The starting design is a 125-residue nanobody that sits with its CDR2 and CDR3 loops against an ADP-ribosyl cyclase/cyclic ADP-ribose hydrolase from rosids, possibly a single domain of that protein. All structures here are computed, and every effect on binding is a calculated estimate that no experiment has checked.

Target: MASTSSTSTFIPQWNYDVFLSFRGEDTRFNFTDHLYANLIRRGIHTFRDDSLKRGEEIAPELLKAIEESRFSLVVFSENYARSRWCLDELVKIMKCRKEMKQTVVPIFYHVDPSHVRHQEERFGEAFSNYKDDTEEMKEKLQSWRSALTEAANIGGEHVEKNG

Starting nanobody: QVQLVESGGGVVQTGDSLMLSCTVSGHTISGNIVGWFRQTPRKQREFVAAIIIKIGITIYGNSVKGRFTVSRDNAKNMVYLRMNSLKPEDTAVYFCAVSETGGLDYSDPDDYAYWGQGTQVTVSS

In silico complex, binder last:
């Protein structure tokens, strides 16, 4: 009976080590900038989209960066779900997790993971503001909700207000 | 071949501190996740903590958050679990484990490819 050991621990080369998904207005200057600086200082090739969101569609080069990142760090903050851009990113991130075996690490920054998982409190409020008057929008809302639930089920780091 | 050896277990008193070590050999773990789990005779293997080696992020189970700290020594290819303020309910066999990449739920034992033999920690009241 032959058994194969871990001598073939192979890690494919990506263009980025880390993709950061975050709501800039919530975390840019107090959490995400510090996280980014720490990663860069340690030589970790990190994609942080410094461009402001524009329109209602995510840029193709952002989608490509997600595909080419080994890890996606998702910083869930209180207004994360109020950004269609963030939700579209999350859907793509979760798709890459399943299809390309990338590792997703949720970070619950001053939010309860159960609120993300079940779309309650601030997350529930965000969803009540989206219109669902077209079939396209109904499908998008379902995709957004599913991505949030799946990400929260992974678990992750919970950052308290003073930490 | 990746091999893991835990050490540092023993018998201590409630409130004491203890540090466990996990020595990893066979390959560098720079691209991996190292997890700590524990198991009591009553049942299920419980997630304790993990560190994503490449990016240095640590994750803790709710029952140990604030009391336990994971750290690493890249030069020695070792990972540590410092356990402070120990309670009788922390009594268990502690295991370290190493994942491979991709699709990982770091709290799910089934996502870890390599396991150590475990070290017993007993906390007396």

Numbering runs sequentially along each chain. In CDR2, Ile52, Lys54, Ile55 and Ile57 cover a hydrophobic patch formed by the target's Val18, Ile44, Phe71, Leu73 and Val105. In CDR3, the backbone of Gly102 and Gly103 hydrogen-bonds to the target's Lys101–Thr103 stretch, while Tyr106 lies against its Val105 and Ile154–Gly156. Each trial edits the parent, the best design up to that point.

## Trial 1

Ile53→Val/Gly56→Asp/Tyr114→Pro leaves predicted binding about unchanged. In CDR2, Val53 and Asp56 only graze the target's Arg42, and position 114 in CDR3 has no lasting contact before or after. The pose shifts, trading some contacts for others, and the edits are not kept.

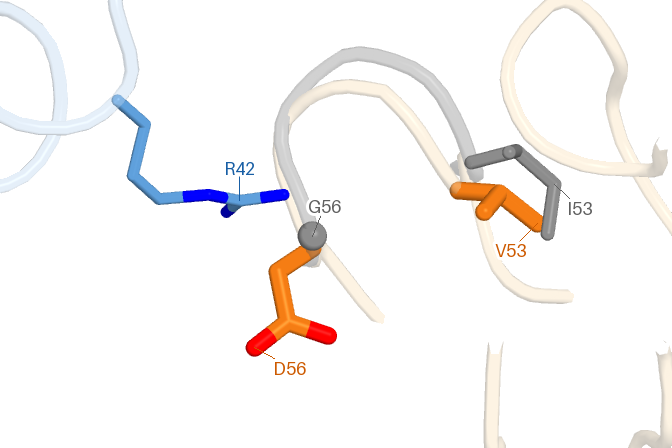
Gly56→Asp and Ile53→Val beside the target's Arg42, with old side chains in gray, new ones in orange and target residues in blue. Each close-up shows one of several predicted models, with close polar atoms joined by dashes; the text goes by what most predictions agree on, which may be fewer bonds.

## Trial 2

Ile53→Gln/Lys54→Arg/Asp105→Phe is predicted to impair binding severely. The variant cannot be placed reliably on the target. Of the original residues, only Lys54 has a firm contact, with the target's Phe71. Arginine may suit that nonpolar spot poorly, but the other edits could equally be responsible.

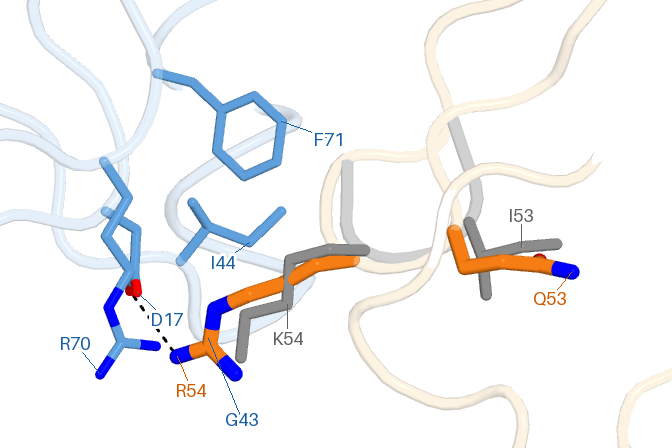
Lys54→Arg and Ile53→Gln with the target's Asp17, Ile44, Arg70 and Phe71.

## Trial 3

Tyr106→Trp makes little difference to predicted binding. The larger CDR3 ring keeps tyrosine's packing partners and also reaches the target's Pro106, but gives up the hydrogen bonds to the backbone of Gly155 and Gly156. Extra surface plausibly offsets the lost polar contacts. Tyrosine stays.

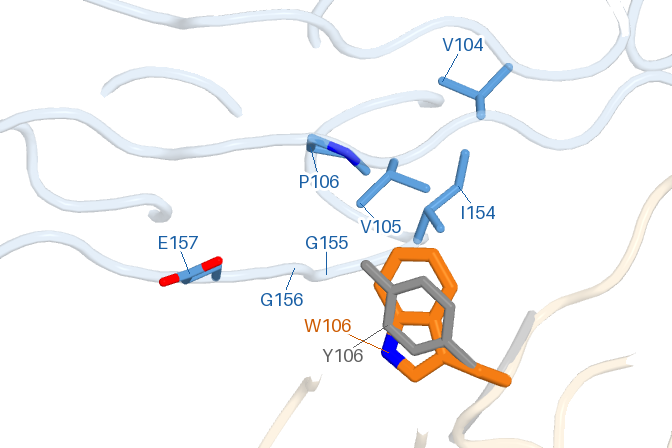
Tyr106→Trp with the target's Val105, Pro106 and Ile154–Gly156.

## Trial 4

Ile52→Val/Ile55→Pro/Thr101→Gly brings a large predicted loss, and no dependable pose emerges. The parent's Ile52 rests on the target's Phe71 and Val105, and Ile55 on Val18, Ile44 and Phe71. Shortening both probably leaves the patch underfilled, and proline also constrains the loop. Thr101 in CDR3 is only marginally in contact.

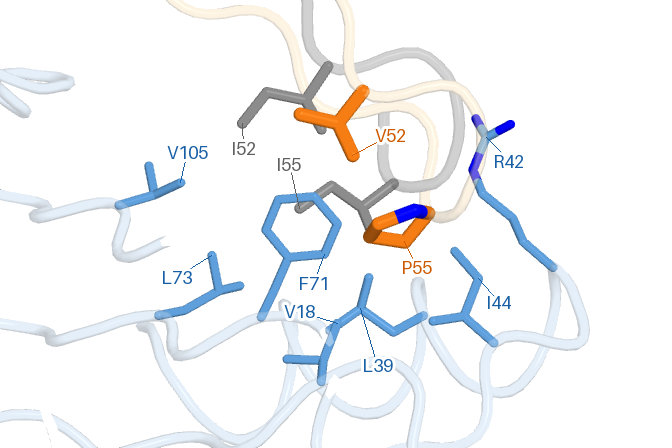
Ile55→Pro and Ile52→Val with the target's Val18, Ile44, Phe71 and Val105.

## Trial 5

Asn32→Asp/Ile33→Asn/Gly103→Leu is predicted to diminish binding, with the variant's placement left uncertain. The CDR1 residues Asn32 and Ile33 only skim the target, whereas Gly103 pairs with the backbone of its Lys101 and Gln102. A side chain there may obstruct this close approach, although the edit is not tested alone.

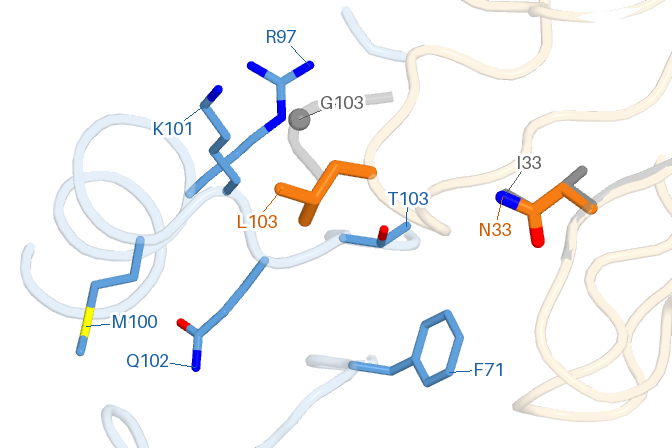
Gly103→Leu and Ile33→Asn laid onto the parent's pose, near the target's Phe71, Arg97 and Lys101–Thr103.

## Trial 6

Gly31→Asn/Lys54→Leu/Ile55→Leu is predicted to improve binding. In CDR1, Asn31 hydrogen-bonds to the target's Arg70 through its side chain, where glycine used its backbone. Leu54 keeps the contact with the target's Phe71 and adds Asp17, while Leu55 preserves isoleucine's packing and its backbone bond to Arg42.

An uncharged side chain at 54 plausibly suits the hydrophobic patch, but the credit cannot be divided. Despite some lost contacts, including that of the binder's Tyr106 with the target's Val105, this variant becomes the parent.

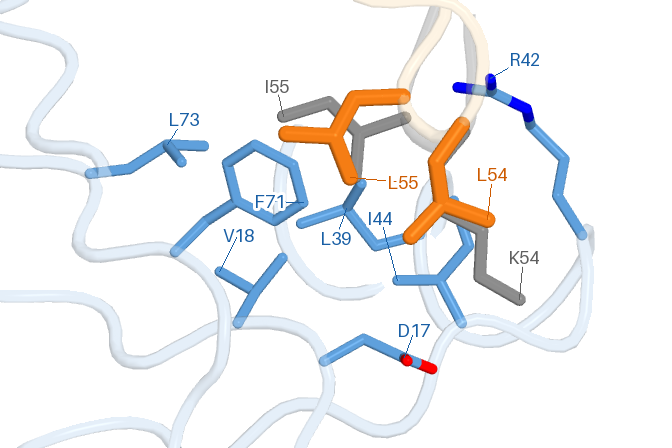
Ile55→Leu and Lys54→Leu with the target's Asp17, Val18, Arg42, Ile44 and Phe71.

## Trial 7

Ile52→Thr/Leu55→Tyr/Ile59→Arg gives a steep predicted loss and no trustworthy pose. All three edits replace aliphatic CDR2 contacts. Threonine brings a hydroxyl to the target's Phe71 and Val105, tyrosine may be too bulky between Val18 and Ile44, and arginine puts a charge where Ile59 meets Gly156.

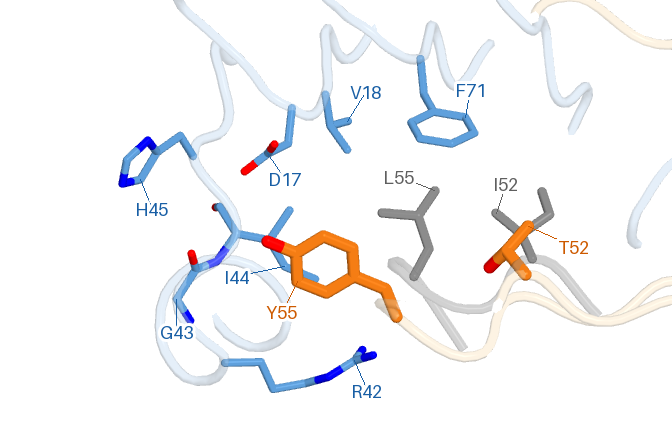
Leu55→Tyr and Ile52→Thr laid onto the parent's pose, near the target's Val18, Arg42, Ile44 and Phe71.

## Trial 8

Ile52→Glu/Leu54→Pro/Thr58→Asn is predicted to diminish binding sharply, and the complex is too uncertain to read. Burying glutamate against the target's Phe71 and Val105 would be costly, and proline removes the leucine that also covers Phe71. Thr58, which just brushes the target's Glu157, seems a less likely cause.

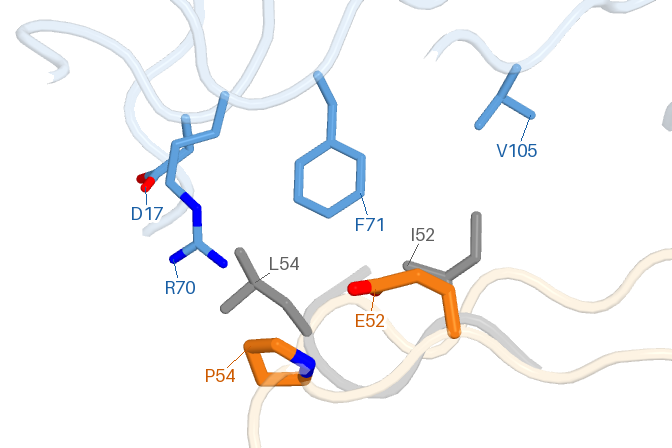
Leu54→Pro and Ile52→Glu with the target's Asp17, Arg70, Phe71 and Val105.

## Trial 9

Ile33→His/Ile59→Phe/Gly102→Tyr is a predicted loss. Yet each ring adds packing: His33 against the target's Thr103, Phe59 against Val105 as well as Gly156, and Tyr102 against Trp14 and Lys101. The contacts do not explain the outcome, and the parent stands.

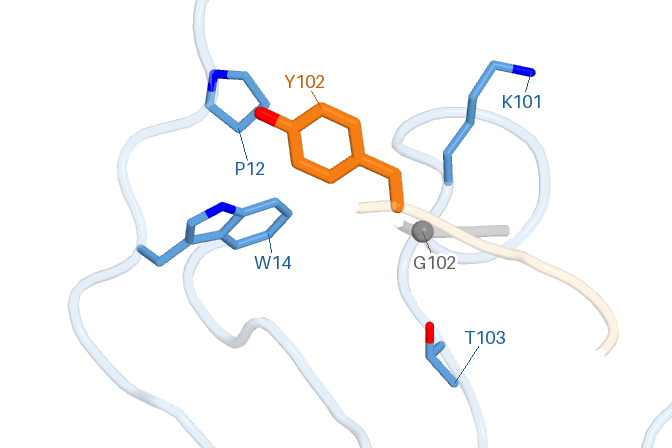
Gly102→Tyr with the target's Pro12, Trp14, Lys101 and Thr103.

## Trial 10

Leu104→Asp is predicted to impair binding. This CDR3 leucine makes only glancing contact with the target's Arg97 and Thr103, while aspartate forms a salt bridge with Lys101. Elsewhere, the binder's Leu54 gains a backbone bond to the target's Arg42, but Asn31 loses its bond to Arg70 and Tyr106 its packing against Gly155. The new ion pair apparently fails to repay those losses and the cost of desolvating a charge.

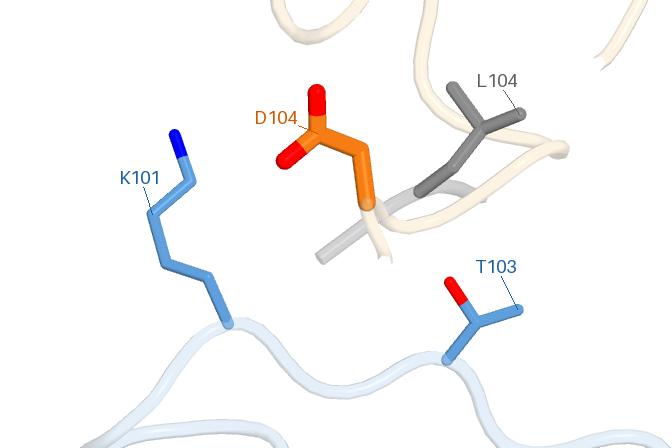
Leu104→Asp with the target's Lys101 and Thr103.

## Trial 11

Leu55→Tyr/Gly56→Tyr/Asp105→Gly produces a large predicted loss, with no settled pose. As in trial 7, tyrosine replaces the leucine that fits among the target's Val18, Ile44 and Phe71, which suggests crowding. A second ring beside the target's Arg42 and a more flexible CDR3 could also contribute.

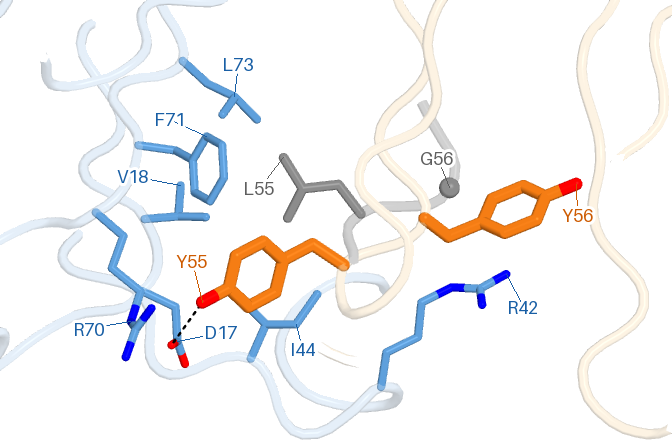
Leu55→Tyr and Gly56→Tyr with the target's Val18, Arg42, Ile44 and Phe71.

## Trial 12

Asn31→Val/Leu55→Ala/Gly103→Tyr is predicted to impair binding greatly, leaving no credible placement. Each edit threatens a different contact. Valine's side chain cannot hydrogen-bond to the target's Arg70, alanine is too short to fill leucine's place, and tyrosine may crowd the backbone pairing with the target's Lys101.

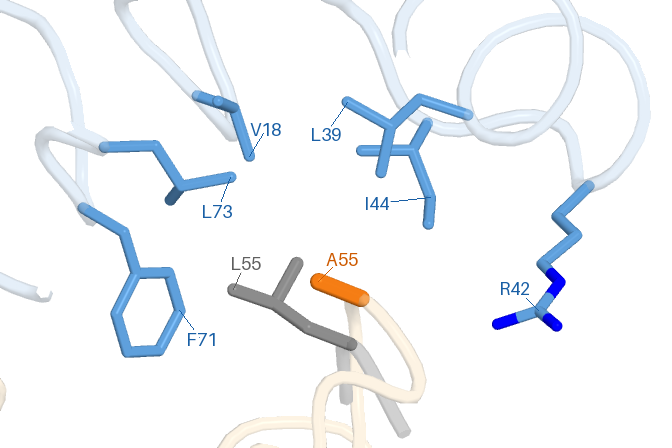
Leu55→Ala with the target's Val18, Leu39, Ile44, Phe71 and Leu73.

## Trial 13

Ile33→Leu/Leu55→Ala/Gly56→Arg results in a heavy predicted loss, and the binding mode is unresolved. Alanine again withdraws most of the side chain from the hydrophobic patch, and Arg56 would bring a like charge toward the target's Arg42. Either seems more consequential than the conservative swap at the peripheral position 33.

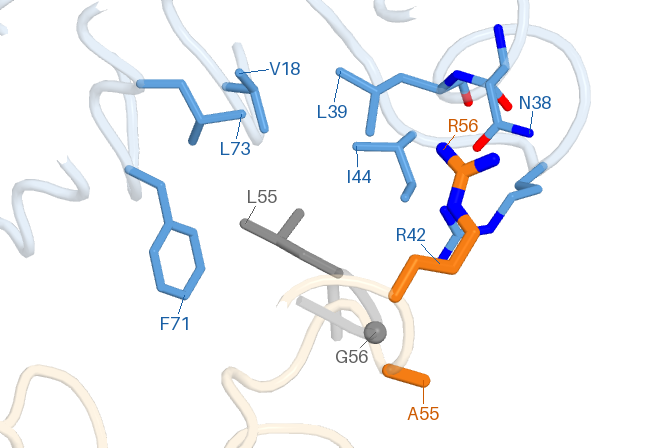
Leu55→Ala and Gly56→Arg laid onto the parent's pose, near the target's Val18, Arg42, Ile44 and Phe71.

## Trial 14

Asp105→Ile is predicted to boost binding. This CDR3 aspartate hardly engages the target's Arg97 and Ile154, whereas isoleucine nestles against Ile154. The binder also gains backbone hydrogen bonds, from Leu54 to the target's Arg42, Gly102 to Lys101 and Gly103 to Arg97, though Tyr106 loses its bond to Gly155.

The effect belongs to this one edit, probably because a hydrophobic contact replaces a poorly used charge and helps seat the loop. Ile105 is carried forward.

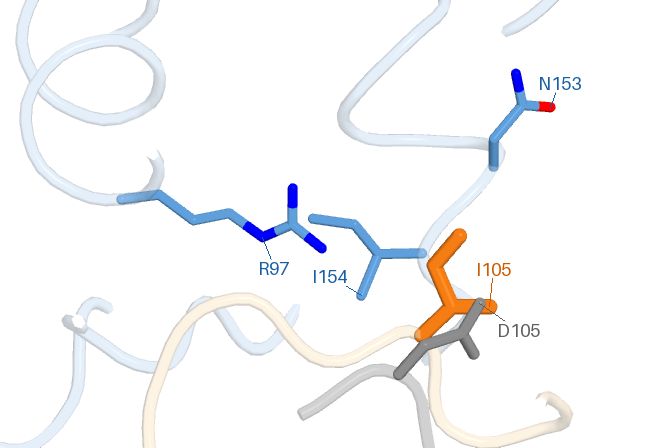
Asp105→Ile with the target's Arg97, Asn153 and Ile154.

## Trial 15

Ile53→Thr/Gly56→Asp/Glu100→Asp is a predicted gain. Thr53 and Asp56 lie at the fringe of the target's Arg42, and position 100 in CDR3 makes no persistent contact. The binder's Asn31 adds a backbone bond to the target's Arg70, while Gly102 and Leu104 lose theirs to Lys101 and Arg97.

These contacts offer no clear explanation. Asp56 may complement Arg42's charge, but it also appears in the neutral trial 1. All three edits pass into the new parent.

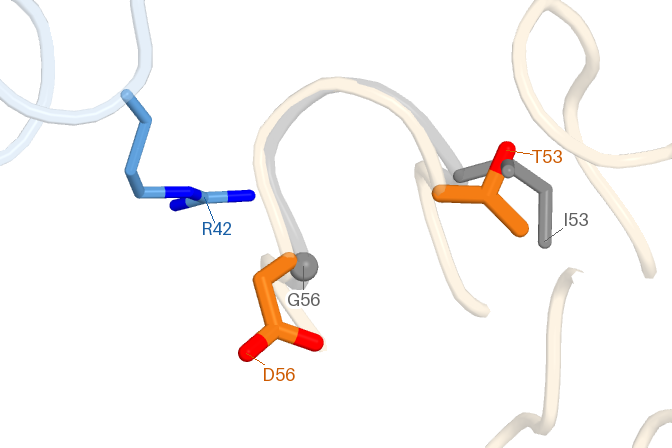
Gly56→Asp and Ile53→Thr beside the target's Arg42.

## Trial 16

Leu54→Lys/Leu55→Ile/Leu104→Ile is predicted to diminish binding greatly. Lys54 keeps the backbone bond to the target's Arg42 but leaves Phe71. Ile55 loses its own bond to Arg42 and exchanges the target's Leu73 for Leu39. Ile104 gains a backbone bond to the target's Thr103, and nearby CDR3 packing increases, but the binder's Ile52 parts from the target's Val105 and Lys65 loses a salt bridge with Glu160.

The first two edits restore starting residues, so the result fits a preference for leucines here, though Ile104 may share the blame. The parent is retained.

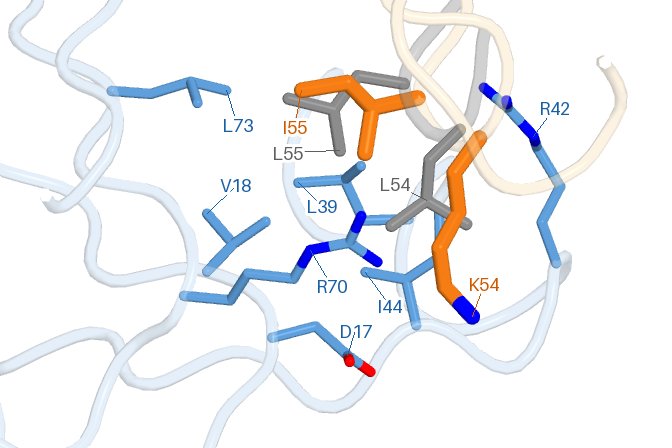
Leu55→Ile and Leu54→Lys with the target's Leu39, Arg42, Ile44 and Leu73.

## The best design

The design from trial 15 is the best overall, with a confidently modelled interface and a large predicted gain over the start. It carries Gly31→Asn/Ile53→Thr/Lys54→Leu/Ile55→Leu/Gly56→Asp/Glu100→Asp/Asp105→Ile.

Final nanobody: QVQLVESGGGVVQTGDSLMLSCTVSGHTISNNIVGWFRQTPRKQREFVAAIITLLDITIYGNSVKGRFTVSRDNAKNMVYLRMNSLKPEDTAVYFCAVSDTGGLIYSDPDDYAYWGQGTQVTVSS

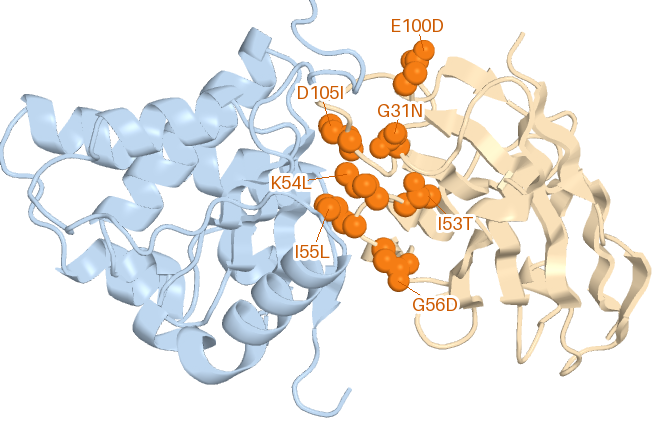
The final complex, with the target in pale blue, the binder in pale orange and side chains that differ from the start as orange spheres.

## What this target wants

The predictions favor medium-sized aliphatic side chains in CDR2. Ile52, Leu54, Leu55 and Ile57 cover the target's Ile44, Phe71, Leu73 and Val105, with Ile59 against Gly156. In CDR3, they favor a hydrophobic Ile105 against the target's Ile154, an aromatic residue at 106, and glycine at 103 for close backbone pairing with Lys101 and Gln102. Around the edge, the binder's Asn31 bonds to the target's Arg70, and framework Lys65 meets His158 and Glu160.

They disfavor smaller or polar residues at binder position 52, alanine, proline or tyrosine at 55, and bulk at 102 or 103, although all of that evidence comes from combined edits. Aspartate at 104 is a predicted loss on its own, even with its salt bridge, so an added contact is not enough reason to keep an edit.